The starting design is an 81-residue helical minibinder against the XisI protein of Cyanophyceae. Every structure and binding outcome described here is computed, not measured.

Target sequence: MDRLEHYRESIKKFLKQYADSNQNSDISVQLVCDTENDRYLLLDIGWQNSRRVHDCIFHFDIIDGKIWLQENNTDLEIDEYLEEMGISPKEISLCAQVFRLRRVIVKQM

Starting design: SLDYLLNYYSKERIHRMVFQIVRENMKKRMKENGWSKEKKQIVKERFEKIAAAIGKMKINTVDDLVAEFVRRAKELLEEVK

Predicted structure:
């Protein structure tokens, strides 16, 4: 299996596993996979206490053979899950706003 | 200043991002220094409680939020060391 197909399968497996473990009656956890453009999203959609819930839980892109973590709206240790599938944390890219925050924190640590 | 993040993210989302990044850095330092799985678990559990406590504090800027997380993370690593 080539590396790109491994990324695709790993991301889809992770998201499906999370969705299956987090379903409830009021919030639909919806997996959206666009394999043509390599866009992988997990969404919370529904109603809670009469408030509209429409949130992105996870958003992964594969762009030019690289994994981009565009959104992680959880406290889950994603790096450990992906590492068990052979994807090291250094293979995952972050958006510029988060990257700048990360650089500031690393400098203070 | 890091307050530009408030133009893009809620305070709750920023808190989570800072927590995640600081935790990542603590894990790297513990790995580099050869800490046992037991010490890593102690740090993990205590840092989750620290993050919750920080979330209850009235902190006015993202820069101050980062400083508080970093300060407490360093203290925790020193205590468990």
């Amino acid at each position: 299996m080539d590396r790109l197909e491994h990324y695709r399968e790993s991301i889809k497996k992770f998201l499906k596993q999370y969705a299956d473990s987090n379903q409830n009656s009021d919030i639909s956890v919806q997996l959206v996979c666009d394999t043509e453009n390599d866009r992988y999203l997990l969404l919370d959609i529904g109603w809670q206490n009469s408030r509209r819930v429409h949130d992105c839980i996870f958003h992964f892109d594969i762009i030019d053979g690289k994994i981009w973590l565009q959104e992680n709206n959880t406290d889950l240790e994603i790096d450990e899950y992906l590492e068990e599938m052979g994807i090291s944390p250094k293979e995952i890219s972050l958006c510029a706003q988060v990257f700048r925050l990360r650089r500031v924190i690393v400098k203070q640590m | 200043s890091l307050d530009y993040l408030l133009n893009y993210y809620s305070k709750e989302r920023i808190h989570r991002m800072v927590f995640q990044i600081v935790r990542e850095n603590m894990k790297k330092r513990m790995k580099e220094n050869g800490w046992s799985k037991e010490k890593k678990q102690i740090v993990k559990e205590r840092f989750e409680k620290i993050a919750a406590a920080i979330g209850k504090m009235k902190i006015n800027t993202v820069d101050d939020l980062v400083a508080e997380f970093v300060r407490r993370a360093k203290e925790l690593l020193e205590e468990v060391k």

The binder's helix 2 runs along two parts of the target: a helix bearing Leu101, Arg102 and Ile105, and a polar, largely acidic stretch from Glu71 to Glu80. Binder helix 1 lies against target Gln97, Arg100, Leu101 and Val104, while helix 4 covers Ile105, Gln108 and the terminal Met109. Each mutation below is made in the binder, on the running best at that point.

The first mutant, p.Val66Ile, enlarges a helix 4 residue that rests on target Ile105. It is predicted to leave binding essentially unchanged, so the starting design remains the running best. Isoleucine also reaches target Leu101, but binder Tyr4 loses its hydrogen bond to the target's Gln97 backbone, and the two effects may cancel.

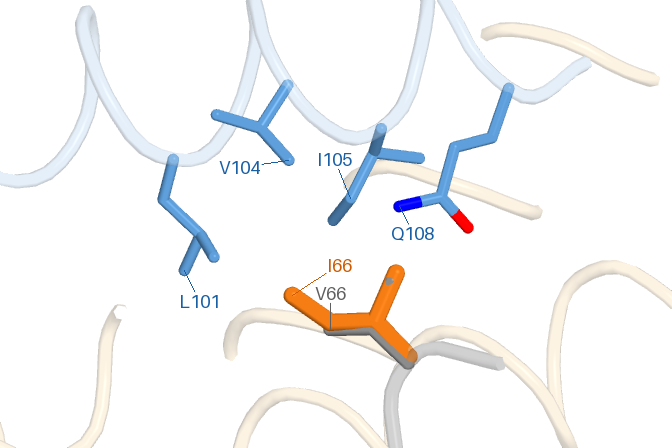
Position 66 in p.Val66Ile, with the old side chain gray, the new one orange, and target Leu101, Val104, Ile105 and Gln108 blue. Here and below, any dashes link polar atoms that lie close in one sampled model; the text counts only contacts that most of the models share.

In helix 2, Ile21 sits against target Leu101, Arg102 and Ile105. The mutation p.Ile21Leu yields a binder expected to grip more firmly, and it becomes the running best. Leucine keeps the same three partners; elsewhere, binder Lys31 gains a salt bridge to target Glu83 and a few hydrophobic contacts lapse. Leucine's different branching and greater helix preference may suit this site.

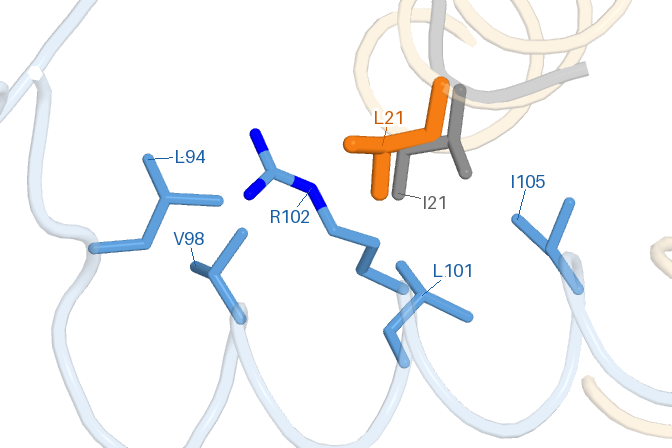
The p.Ile21Leu site with target Leu94, Val98, Leu101, Arg102 and Ile105.

The mutation p.Arg13Ala truncates a helix 2 arginine that forms a salt bridge with target Glu71 and a hydrogen bond to the Asn72 backbone. The mutant's predicted affinity sinks below the running best. Alanine makes no lasting contact, which suggests that reaching this strand takes a long, positively charged side chain.

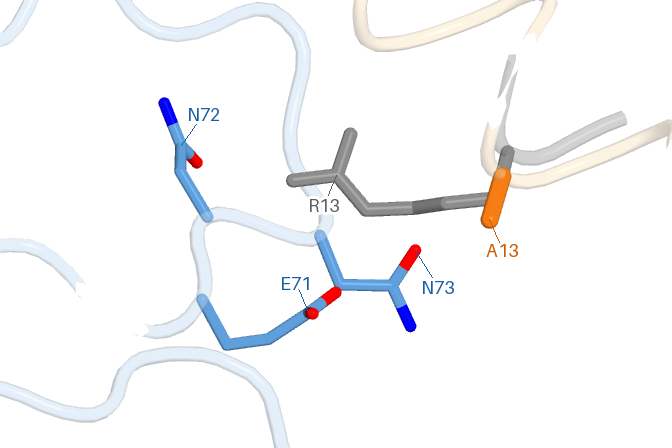
The p.Arg13Ala site with target Glu71, Asn72 and Asn73.

Phe19, in helix 2, leans on target Asp75. Replacing it through p.Phe19Val weakens predicted binding. Valine no longer keeps contact with the target, so the ring probably supplies useful surface against the loop, even though its partner is charged.

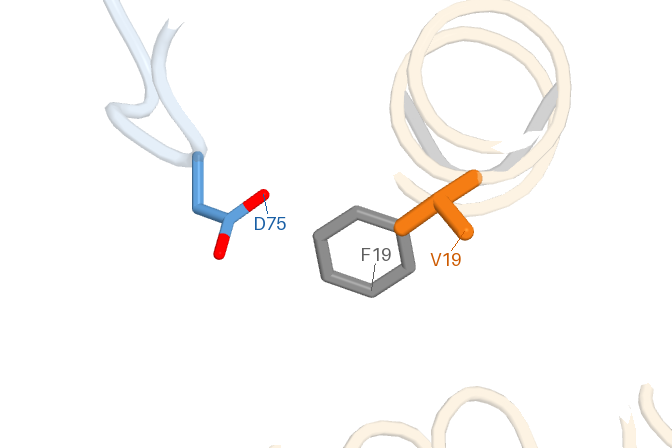
The p.Phe19Val site with target Asp75.

Met26, further along helix 2, only grazes target Met109. The mutation p.Met26Arg yields a binder modelled to hold the target less firmly. Arginine makes equally little contact, so any explanation is probably indirect: binder Lys31 and Lys44 lose their salt bridges to target Glu83 and Glu77, and binder Glu32 comes close to the like-charged target Glu80.

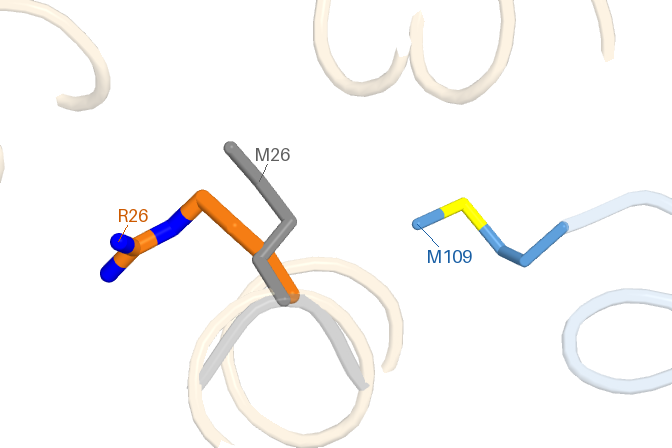
The p.Met26Arg site with target Met109.

The mutation p.Met17Leu replaces a helix 2 methionine that lightly brushes target Val98 and Leu101. Predicted affinity rises, and this mutant becomes the running best, carrying Leu17 and Leu21. Leucine settles against Val98, perhaps because a branched, less flexible side chain makes a steadier hydrophobic contact.

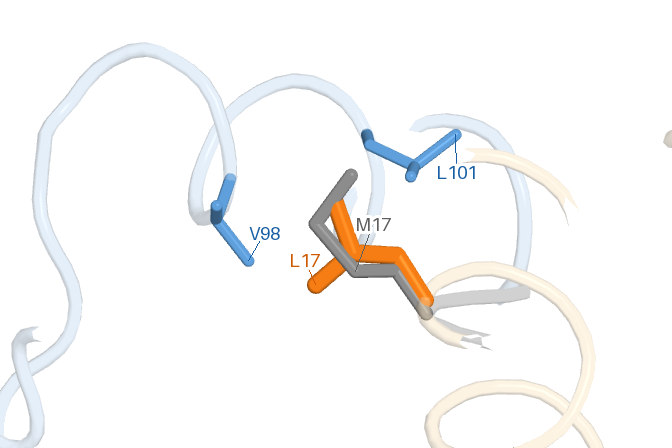
The p.Met17Leu site with target Val98 and Leu101.

Arg23 in helix 2 hydrogen-bonds to the backbone of target Asp75 and lies along Glu77. Shortening it with p.Arg23Asn greatly weakens predicted binding. Asparagine hardly reaches Glu77, binder Lys44 loses its salt bridge to that residue, and binder Glu24 ends up near target Asp79. Arginine's length and charge both seem suited to this acidic loop.

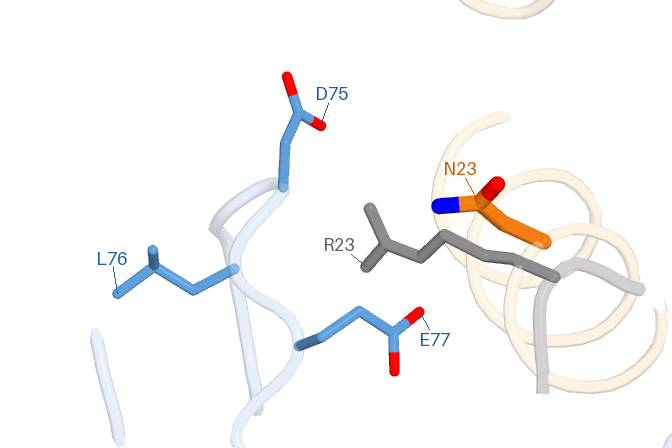
The p.Arg23Asn site with target Asp75, Leu76 and Glu77.

In helix 1, Tyr4 lies against target Gln97 and Arg100 and hydrogen-bonds to the Gln97 backbone. The mutation p.Tyr4Leu yields a binder expected to grip far less firmly. Leucine holds no steady contact, and binder Tyr9 comes away from target Val98. Hydrophobicity alone apparently cannot replace a flat ring tipped with a hydroxyl.

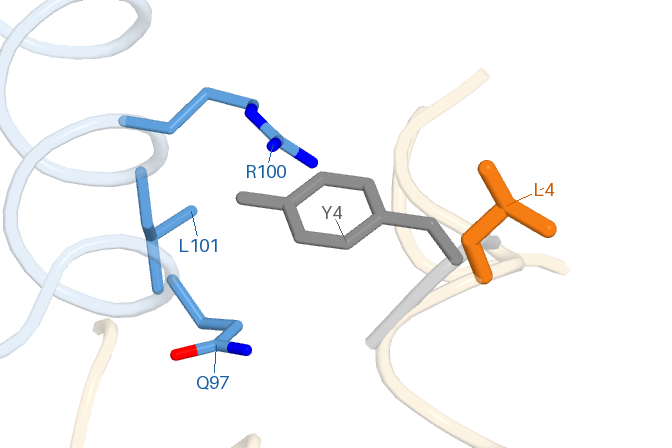
The p.Tyr4Leu site with target Gln97, Arg100 and Leu101.

The mutation p.Asn25Ile puts a hydrophobic side chain in place of a helix 2 asparagine that touches target Met109. Predicted affinity stays about level, and the running best is retained. Isoleucine adds contacts with target Ile105 and Val106, while binder Lys27 stops packing against target Glu80. The wider hydrophobic contact brings no evident net benefit.

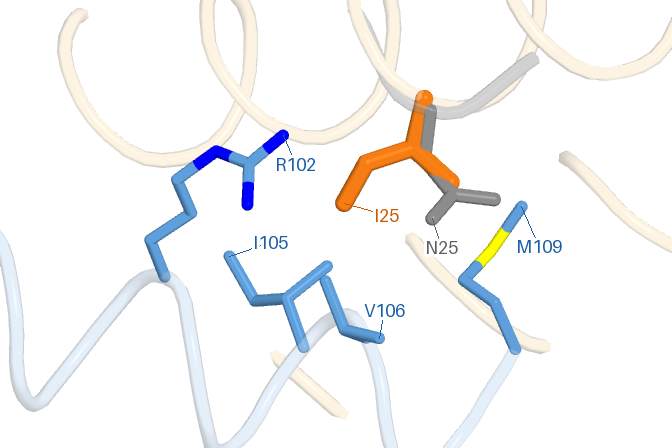
The p.Asn25Ile site with target Arg102, Ile105, Val106 and Met109.

With p.Leu21Gln, a polar amide replaces the leucine nestled against target Leu101, Arg102 and Ile105. The mutation sharply weakens modelled binding. Glutamine keeps all three partners and even hydrogen-bonds to Arg102, but binder Lys27 and Lys44 lose salt bridges to target Asp79 and Glu77. The new bond probably cannot repay the cost of placing an amide on a mostly hydrophobic patch.

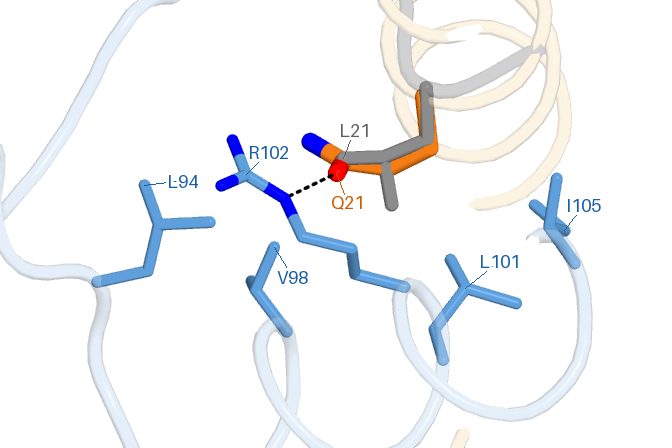
The p.Leu21Gln site with target Leu94, Val98, Leu101, Arg102 and Ile105.

The mutation p.Tyr4Arg returns to the tyrosine that contacts target Gln97 and Arg100. It yields a binder whose predicted grip is much looser. Like leucine, arginine finds no stable partner. Repulsion from Arg100 may contribute, but the explanation common to both mutants is the loss of tyrosine's packing and backbone hydrogen bond.

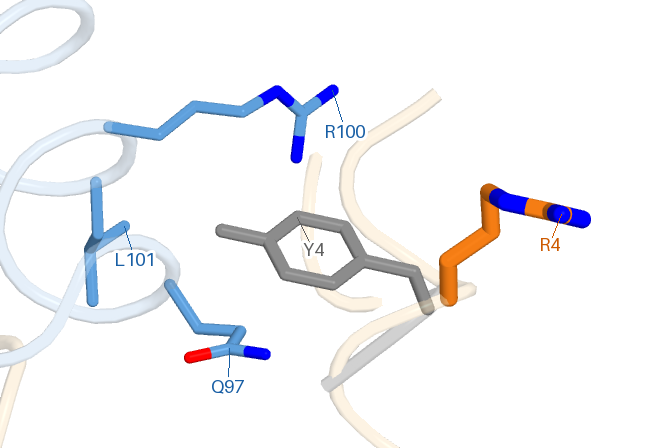
The p.Tyr4Arg site with target Gln97, Arg100 and Leu101.

Lys27 in helix 2 forms salt bridges with target Glu77, Asp79 and Glu80. For p.Lys27Val, predicted affinity falls far below the running best. Valine only skims the two glutamates, and binder Glu24 sits close to Asp79. Binder Lys44 picks up a salt bridge to Glu80, but that seems a poor substitute for a positive charge amid all three carboxylates.

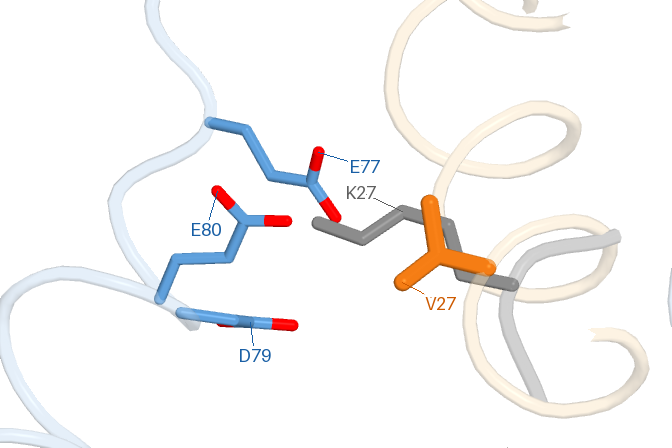
The p.Lys27Val site with target Glu77, Asp79 and Glu80.

Arg16 in helix 2 lies on target Asn73 and Thr74, with a hydrogen bond to Asn73 and a salt bridge to Asp75. The mutation p.Arg16Ile weakens predicted binding. Isoleucine gives up both polar interactions and makes only glancing contact with target Asn72, Asn73 and Thr74. Its branch next to the backbone may keep it from lying snugly on the loop.

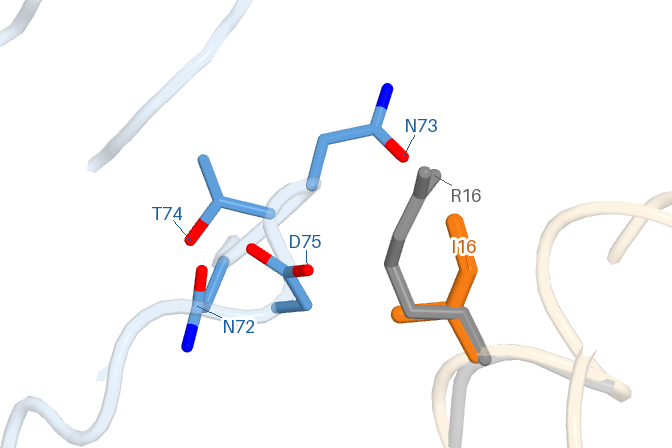
The p.Arg16Ile site with target Asn72, Asn73, Thr74 and Asp75.

Gln20, one helical turn along, hydrogen-bonds to the backbone of target Asn72 and Thr74. The mutation p.Gln20Arg yields a binder computed to grip far less firmly. Arginine keeps both bonds and adds packing on Asn72 and Asp75. However, binder Arg16 loses its Asn73 packing and Asp75 salt bridge, and binder Lys44 loses its bridge to target Glu77. The larger, charged side chain may disturb the fit along the loop.

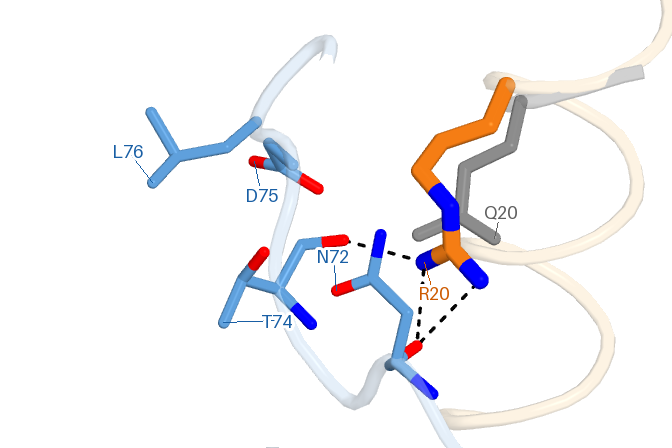
The p.Gln20Arg site with target Asn72, Thr74, Asp75 and Leu76.

The mutation p.Leu21Phe brings an aromatic ring to the position facing target Leu101, Arg102 and Ile105. The mutant's expected affinity drops below the running best. Phenylalanine keeps those partners and also reaches target Leu94 and Val98, so the contacts alone do not explain the decline. Taken with the isoleucine and glutamine results, it suggests a site selective for shape as well as hydrophobicity.

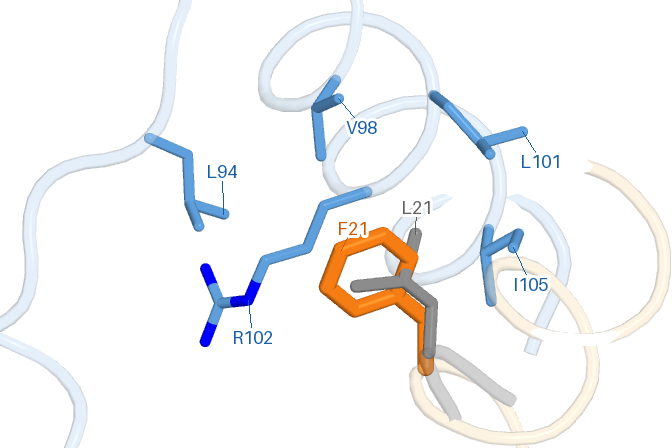
The p.Leu21Phe site with target Leu94, Val98, Leu101, Arg102 and Ile105.

The mutation p.Arg16Leu revisits the arginine that contacts target Asn73, Thr74 and Asp75. It strengthens predicted binding and joins Leu17 and Leu21 in the running best. Leucine gives up the hydrogen bond and salt bridge, as isoleucine does, but stays packed on Asn73 and Thr74. Close packing, perhaps helped by leucine's helix preference, therefore seems to matter more here than the polar bonds.

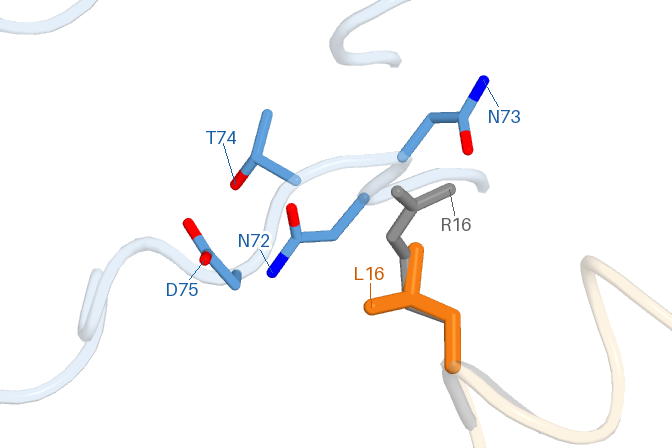
The p.Arg16Leu site with target Asn72, Asn73, Thr74 and Asp75.

Ala67 in helix 4 makes only faint contact with target Gln108. The mutation p.Ala67Val yields a binder predicted to grip about as firmly, and the running best stands. Valine's contact is just as faint, suggesting that this position is peripheral to the interface.

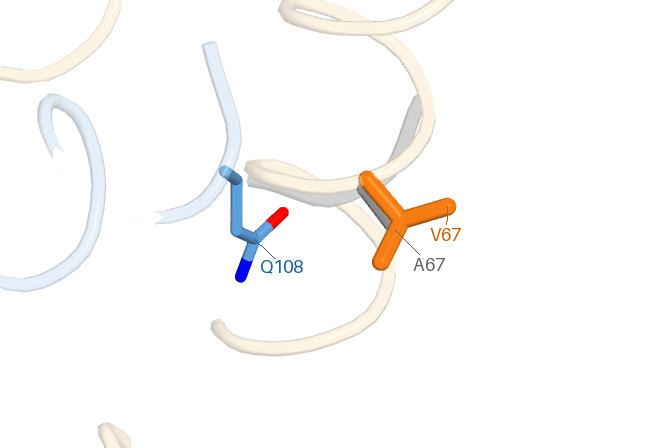
The p.Ala67Val site with target Gln108.

The best design overall carries p.Arg16Leu, p.Met17Leu and p.Ile21Leu. It is predicted to bind far better than the starting design, with a confidently modelled interface.

Final design: SLDYLLNYYSKERIHLLVFQLVRENMKKRMKENGWSKEKKQIVKERFEKIAAAIGKMKINTVDDLVAEFVRRAKELLEEVK

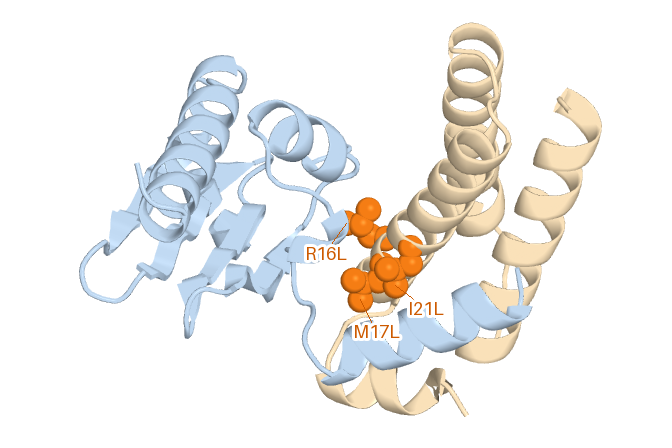
The final complex, with the target pale blue, the binder pale orange, and the side chains changed by p.Arg16Leu, p.Met17Leu and p.Ile21Leu as orange spheres.

Against this target, the predictions favor well-fitted leucines on binder helix 2: Leu21 on target Leu101, Arg102 and Ile105, Leu17 on Val98, and Leu16 on Asn73 and Thr74. They favor long, positive side chains toward the target's acidic stretch, with binder Arg13 at Glu71, Arg23 along Asp75 to Glu77, and Lys27 among Glu77, Asp79 and Glu80. Binder Gln20 is preferred for bonding to the target's Asn72 and Thr74 backbone, Phe19 for covering Asp75, and Tyr4 for holding helix 1 on Gln97 and Arg100.

The predictions argue against shortening those basic residues or replacing either aromatic ring. They also disfavor glutamine or phenylalanine at binder position 21, isoleucine at 16, and arginine at 20 or 26. Extra hydrophobic bulk at 25, 66 or 67 is tolerated without predicted gain, so fit appears to be a better guide than the number of contacts.